Designing a minibinder against archaeal Rpo4

The target is the DNA-directed RNA polymerase subunit Rpo4 from Archaea.

Target sequence: MSMSPDRFVPLAEVLDMIKAESESRELNTDQKIALDHSQKLVRLSTAKARELQEALSRLDFVSDAMACKIVDITPSHPDDIRVLFAKERLILEKDHIDQILEVIQEHQ

Starting minibinder: GLTDAQVLNIRMPLSSDFAAAALKIIFRRMQQMPSPKAKEVAKRYMEKFEKAMRENEGDEEKKAKVLNELLMELLDEEPELVKELERRR

The predicted pose of the binder on its target:
Amino acid sequence: MSMSPDRFVPLAEVLDMIKAESESRELNTDQKIALDHSQKLVRLSTAKARELQEALSRLDFVSDAMACKIVDITPSHPDDIRVLFAKERLILEKDHIDQILEVIQEHQ
Amino acid sequence: GLTDAQVLNIRMPLSSDFAAAALKIIFRRMQQMPSPKAKEVAKRYMEKFEKAMRENEGDEEKKAKVLNELLMELLDEEPELVKELERRR
Repeated sequence: MSMSPDRFVPLAEVLDMIKAESESRELNTDQKIALDHSQKLVRLSTAKARELQEALSRLDFVSDAMACKIVDITPSHPDDIRVLFAKERLILEKDHIDQILEVIQEHQ
Repeated sequence: GLTDAQVLNIRMPLSSDFAAAALKIIFRRMQQMPSPKAKEVAKRYMEKFEKAMRENEGDEEKKAKVLNELLMELLDEEPELVKELERRR
């Protein structure tokens, strides 16, 4: 693999890290909040989240940051995609939405 | 790898834009549920959301903190609705 830049870490991976920490010591207040937050939002295993993130990043109109956001939210409807892309410069078209949703469906 | 503190700093609060997007998506899904309670809760939290956006305009860090707290409040106080949302993919 090429020399890798820093990567965007999906919440599924954050959850695993916090859970591992909690097994060896009592979490502080901020860590307990992060654990609770991650547990309520995470829908995919870390392995599945990484696979989806990589697949989404291969779409030429999806940045690495946006791929991570999509993984964390797992949108299921075109309107969800429109909300996520609302501040992006891309003129979002039906074909873009369809490609994203297809990738998500293929990794469920 | 990353230390525990680095992980928490990277992901503990969602950015204001991301937290806002997440809340908007949840509100839309709740408004589409057949439950009148879901619609009522969605309206109440939409009002809280609008107030938070208005009161923290121009302060993205504070806005992010308030929106993350609002998201967690919704998820904690309405667990049956959260379970319903999880079943709807």

All structures and binding changes described here are computational predictions, untested by experiment.

1. L2I/D4V/F18D/L75V. In the starting binder, L2 has no lasting contact, D4 lies against the like-charged target E21, F18 rests on target K69, D72 and I73, and L75 on target K40 and L41. The variant is predicted to boost binding greatly and becomes the incumbent, the design to build on and compare against. The binder shifts, D18 forms a salt bridge with target K69, and binder P13 settles on target L11, H37 and L41. The other new residues make little or no contact. The added charge pair and the relieved repulsion may both help, but their effects cannot be separated.

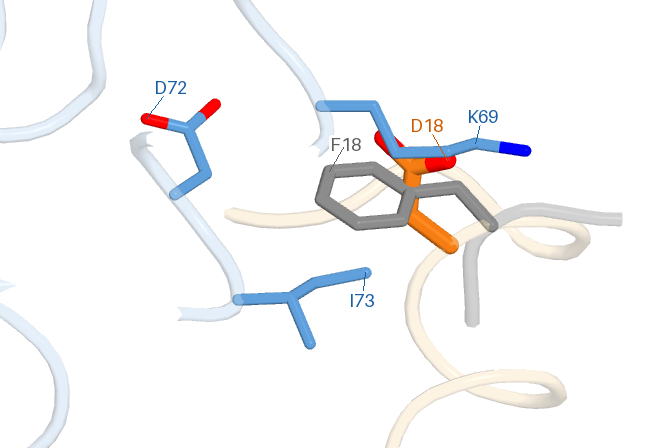
F18D with target K69, D72 and I73, showing the old side chain in gray, the new one in orange and target residues in blue. These views use one predicted model apiece and draw its polar contacts as dashes; a bond that most other predictions lack is treated as absent in the text.

2. I2L/V4E/L8E/V75L. Binder I2 grazes target R7 and V9, L8 leans on target E21, and V4 and V75 have no stable partner. Predicted binding is essentially unchanged, so the incumbent stays. L2 and E4 make backbone hydrogen bonds with target V9 and R7, respectively. E4 also pairs with the charge of R7 but sits near the acidic target D6, and E8 loses contact, so gains and costs may cancel.

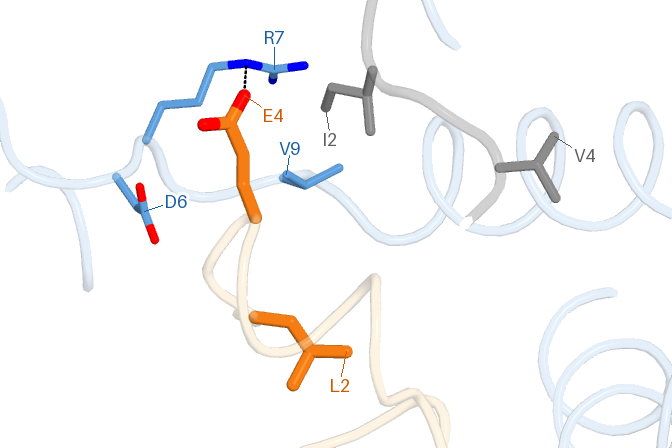
V4E and I2L with target D6, R7 and V9, the old binder overlaid on the new pose.

3. I2L/D18F/A19P/V66A. Binder I2 brushes the target, D18 pairs with target K69, and helical A19 and V66 make no lasting contact. This combination is predicted to diminish binding sharply. F18 lies against target L11, L41, D72 and I73, but the salt bridge and binder P13's contacts disappear. Those losses may outweigh the new packing, and proline could also disturb the helix.

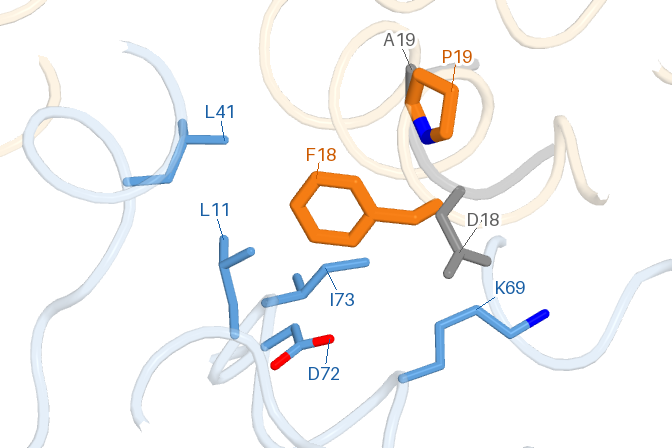
D18F and A19P with target L11, L41, K69, D72 and I73.

4. M12I/L14F. In the binder loop after the first helix, M12 skims target I33 and H37, and L14 rests on target L41. The pair is predicted to diminish binding. I12 loses contact, F14 only grazes target L41 and D72, and binder E86 loses its salt bridge with target R43. The altered loop may seat the binder less well.

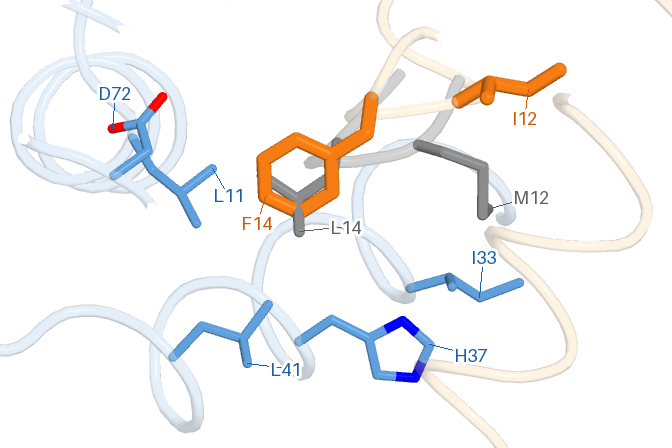
L14F and M12I with target I33, H37, L41 and D72.

5. A5R/I10G. Binder A5 has no stable partner, while I10 lightly touches target V14 and A34. Diminished binding is predicted. R5 finds no partner either, and G10 just reaches target D30 and Q31. These small contact changes do not explain the result.

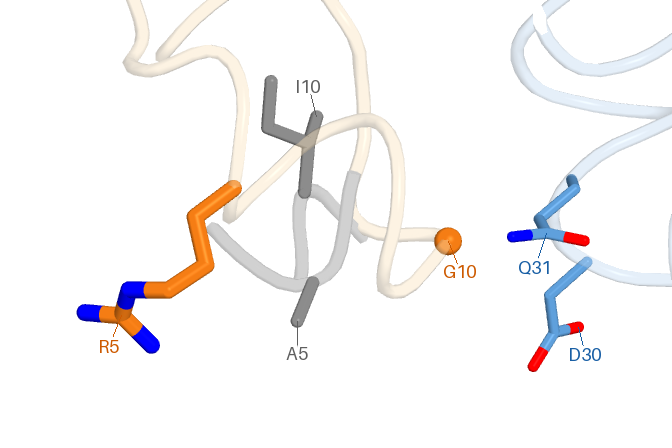
I10G and A5R with target D30 and Q31, the old binder overlaid on the new pose.

6. L8Q/A21F. Binder L8 leans on target E21, and A21, in the second helix, grazes target I73, V83 and L84. The variant is predicted to diminish binding severely. Q8 only brushes target Q31, while F21 presses on target V83 and L84. The ring may be too bulky even for this hydrophobic patch, though L8Q could share the blame.

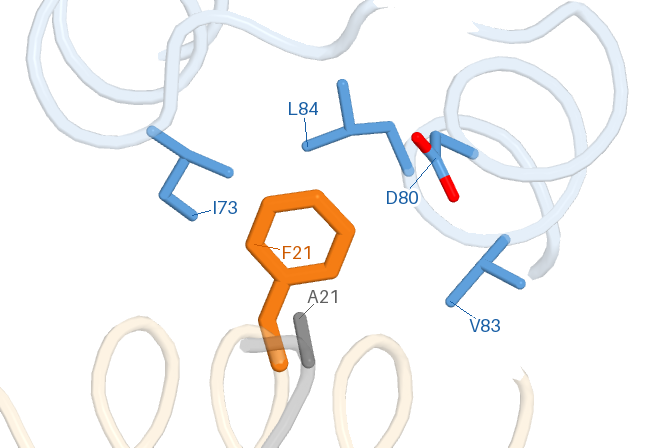
A21F with target I73, D80, V83 and L84.

7. R29K/M72L. Binder R29 hydrogen-bonds to target S76 and pairs with target D80, while M72 lies across target H37, K40 and L41. Together these mutations are predicted to diminish binding greatly. L72 keeps the same partners, but K29 retains only the hydrogen bond, and binder I25 leaves target L84. Lysine may be unable to serve two partners as arginine's broader tip does.

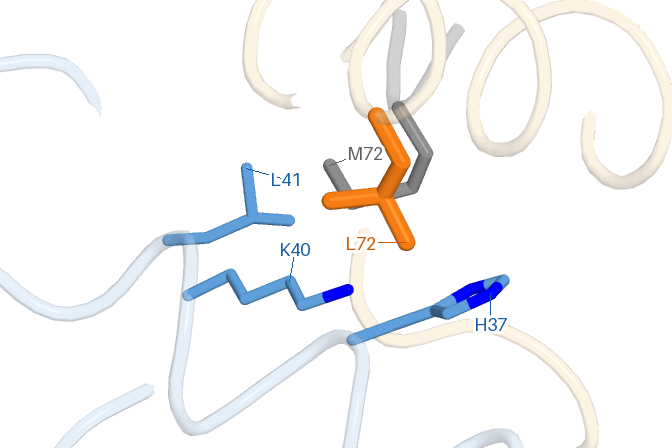
M72L with target H37, K40 and L41.

8. A5R/Q32R. Binder A5 makes no lasting contact, and Q32 only brushes target D79. The pair is predicted to boost binding and becomes the incumbent. R32 rests on target H77 and forms salt bridges with target D79 and D80. Since R5 still has no partner, the positive charge at this acidic patch is the likelier cause.

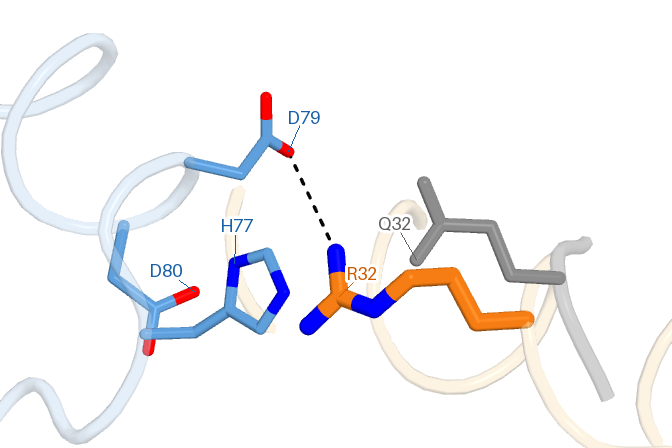
Q32R with target H77, D79 and D80.

9. M12I/L14F, now on the new incumbent. Binder M12 skims target I33, and L14 rests on target L41. Once again the pair is predicted to diminish binding. F14 now sits against target L11 and L41, while I12 has no partner. With several contacts gained nearby, the interface offers no clear explanation.

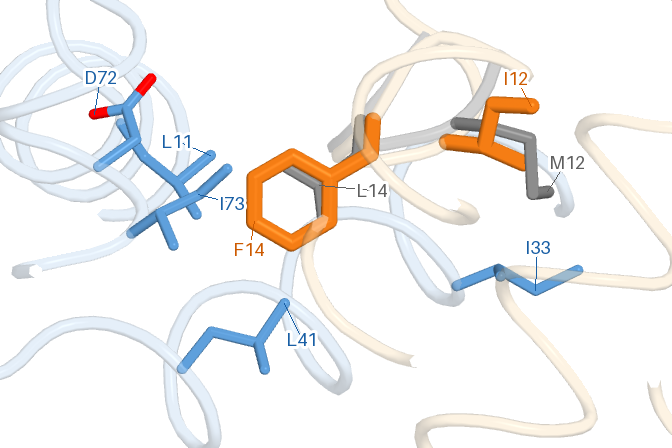
L14F and M12I with target L11, I33 and L41.

10. I10G/M12I. Binder I10 now nestles against target I18, Q31 and A34, and M12 skims target I33. The change is predicted to diminish binding steeply. G10 makes only slight contact and I12 none. Binder I2 and V4 also lose the incumbent's backbone hydrogen bonds to target V9 and R7, suggesting that this loop helps position the binder's N-terminus.

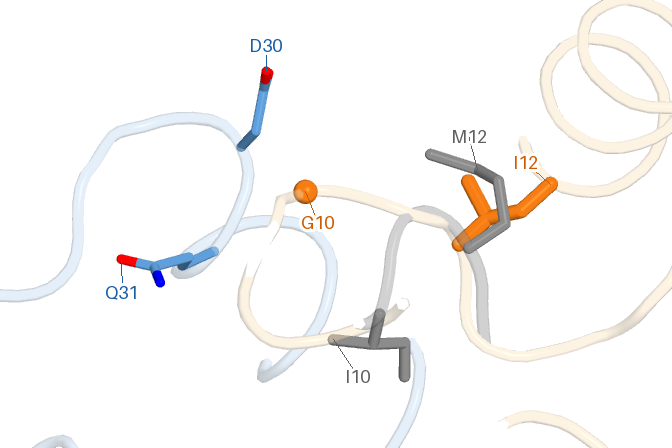
I10G and M12I with target D30 and Q31, the old binder overlaid on the new pose.

11. D18Y/I25K/R29L/E86Q. Binder D18, R29 and E86 form salt bridges with target K69, D80 and R43, respectively, and I25 covers target D80, V83 and L84. The variant is predicted to diminish binding drastically. No reliable bound structure emerges, so new contacts cannot be assigned. Removing three charge pairs while putting lysine on a hydrophobic patch is a plausible cause.

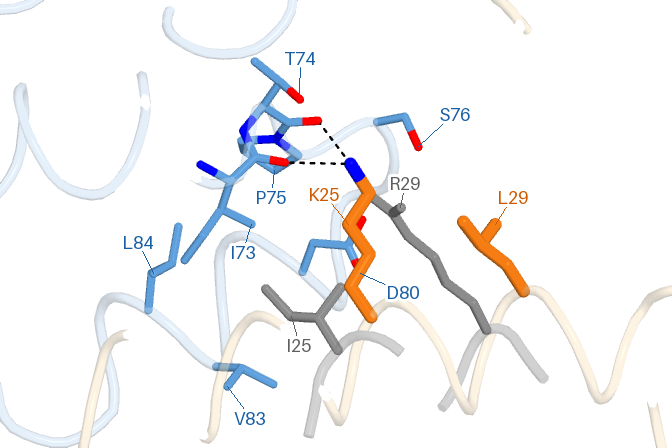
I25K and R29L with target I73, D80, V83 and L84.

12. G1A/N68D. Binder G1 grazes target F8, C68 and D72, and N68 grazes target H37. These mutations are predicted to boost binding, and both enter the incumbent. A1 sets its methyl group against target F8 and C68, while D68 hydrogen-bonds to target H37. Each firms up a marginal contact, so either could be responsible.

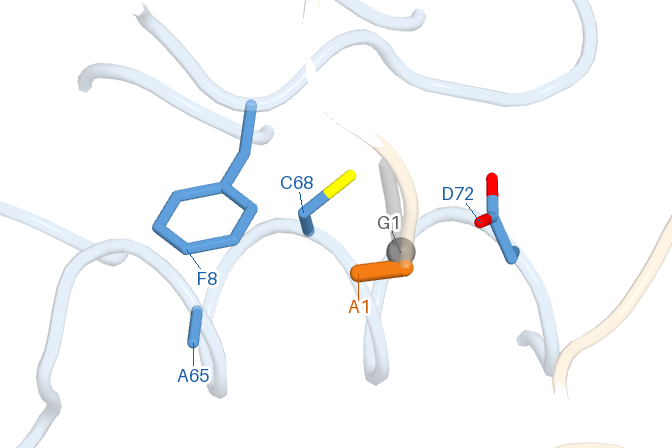
G1A with target F8, A65, C68 and D72.

13. I10G/L14F. Binder I10 sits against target I18, Q31 and A34, and L14 against target L41. The pair is predicted to boost binding and takes over as incumbent. G10 skims target N28, D30 and Q31, F14 rests on target H37, and binder A1 moves onto target A65 and K69. Glycine may let the loop rearrange around the ring. Both mutations appeared in losing variants, so their value seems to depend on the surrounding sequence.

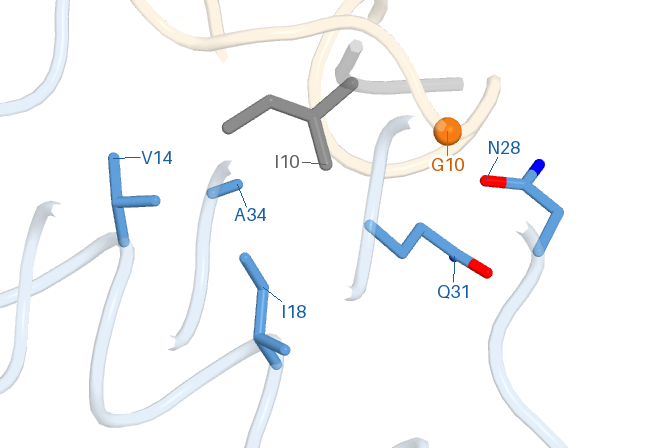
I10G with target V14, I18, N28, Q31 and A34.

14. A1G/R11A/M12L/D68N. Binder A1 contacts target F8, A65 and K69, R11 brushes target D30, M12 lies on target D30 and I33, and D68 hydrogen-bonds to target H37. The set is predicted to diminish binding heavily. G1 trades its packing for a backbone hydrogen bond to target D72, and the other three make only glancing contacts. Undoing variant 12 probably contributes, as may the loop changes.

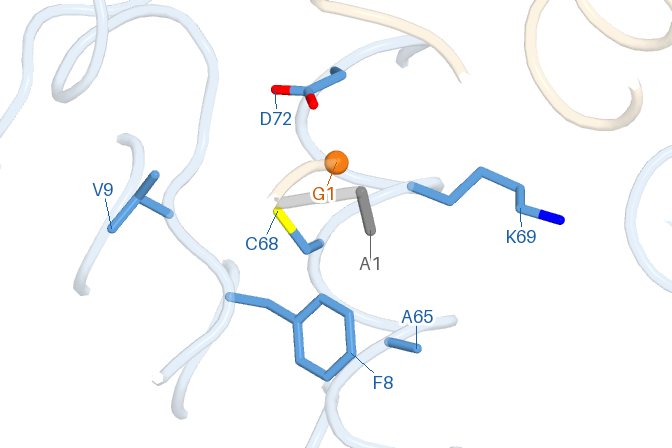
A1G with target F8, A65, K69 and D72.

15. M12I/K62A. Binder M12 lies on target D30 and I33, and K62 has no stable partner on the target. Greatly diminished binding is predicted. I12 moves to target I18, Q31 and A34, while binder P13 loses target L11 and V14. A62 makes no contact. Isoleucine, which branches next to the backbone, may favor a less suitable loop shape.

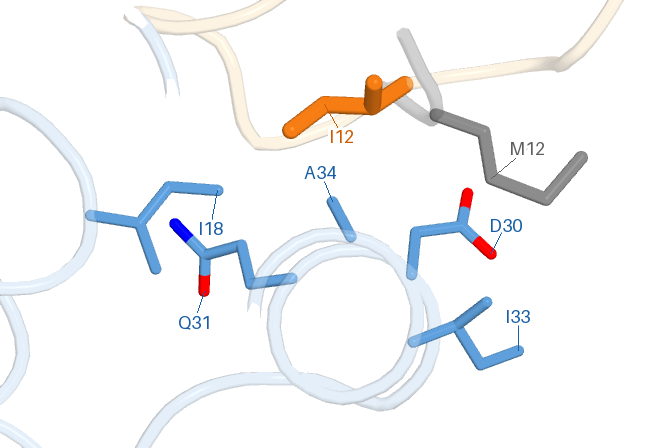
M12I with target I18, D30, Q31, I33 and A34.

16. M12I/K65R. Binder M12 and K65 both contact target D30 and I33, with K65 forming a salt bridge to D30. This variant is predicted to diminish binding. I12 rests only on target A34, and R65 loses contact, so keeping the charge does not preserve the bridge. Every variant containing M12I has lost, which casts suspicion on it, although it never appears alone.

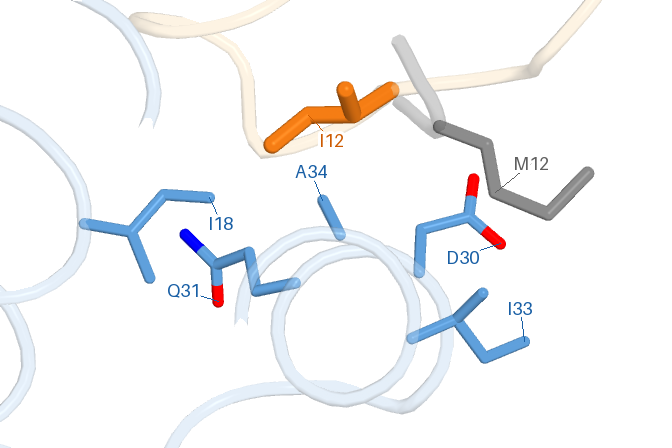
M12I with target D30, I33 and A34.

17. I2Y/E86P. Binder I2 makes a backbone hydrogen bond with target V9, and helical E86 pairs with target R43. The mutations are predicted to diminish binding substantially. Y2 keeps the hydrogen bond and adds target L11 and V14, but binder A1 loses target F8, A65 and K69. P86 gives up the salt bridge and may distort its helix, so either mutation could be costly.

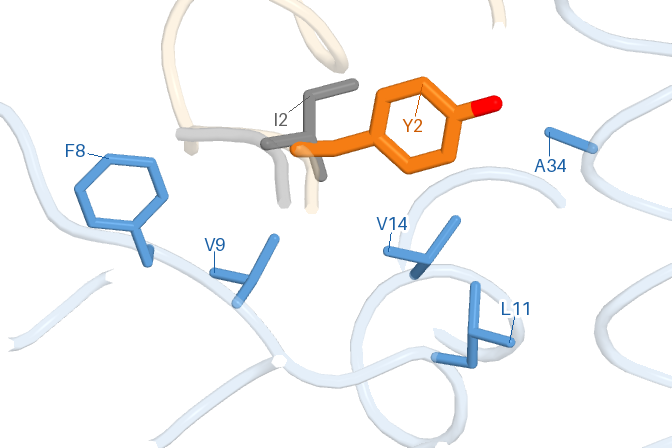
I2Y with target F8, V9, L11, V14 and A34.

The best design is variant 13, which is predicted to boost binding greatly over the start and has a confidently modelled interface. It carries G1A/L2I/D4V/A5R/I10G/L14F/F18D/Q32R/N68D/L75V.

Final sequence: AITVRQVLNGRMPFSSDDAAAALKIIFRRMQRMPSPKAKEVAKRYMEKFEKAMRENEGDEEKKAKVLDELLMELVDEEPELVKELERRR

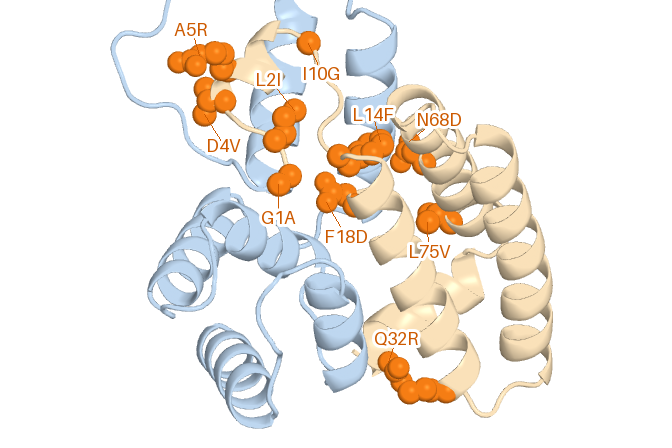
The final complex, with the target in pale blue, the binder in pale orange and side chains that differ from the start as orange spheres.

The predictions favor a binder that surrounds hydrophobic contacts with matched charges, though no mutation was tested alone. Binder I25 covers target I73, V83 and L84, and arginines at binder 28, 29 and 32 meet target D79 and D80. Acids at binder 17, 18, 76 and 86 face target K87, K69, K40 and R43, respectively, and binder K65 pairs with target D30. Around target H37, the favored binder residues are a hydrogen-bond acceptor, D68, and the nonpolar F14 and M72.

At the binder's N-terminus, the models favor a small A1 against target F8, backbone hydrogen bonds from I2 and V4 to target V9 and R7, and R5 paired with target D6. In the following loop they favor a flexible G10, an unbranched M12, and P13 seated on target L11, V14 and A34.

The predictions argue against aromatic rings at binder 18 or 21, branched residues at 12, a charge at 25 and prolines at helical positions 19 or 86. They also discourage swapping arginine and lysine at binder 29 or 65, where the charge survives but the modelled salt bridge does not.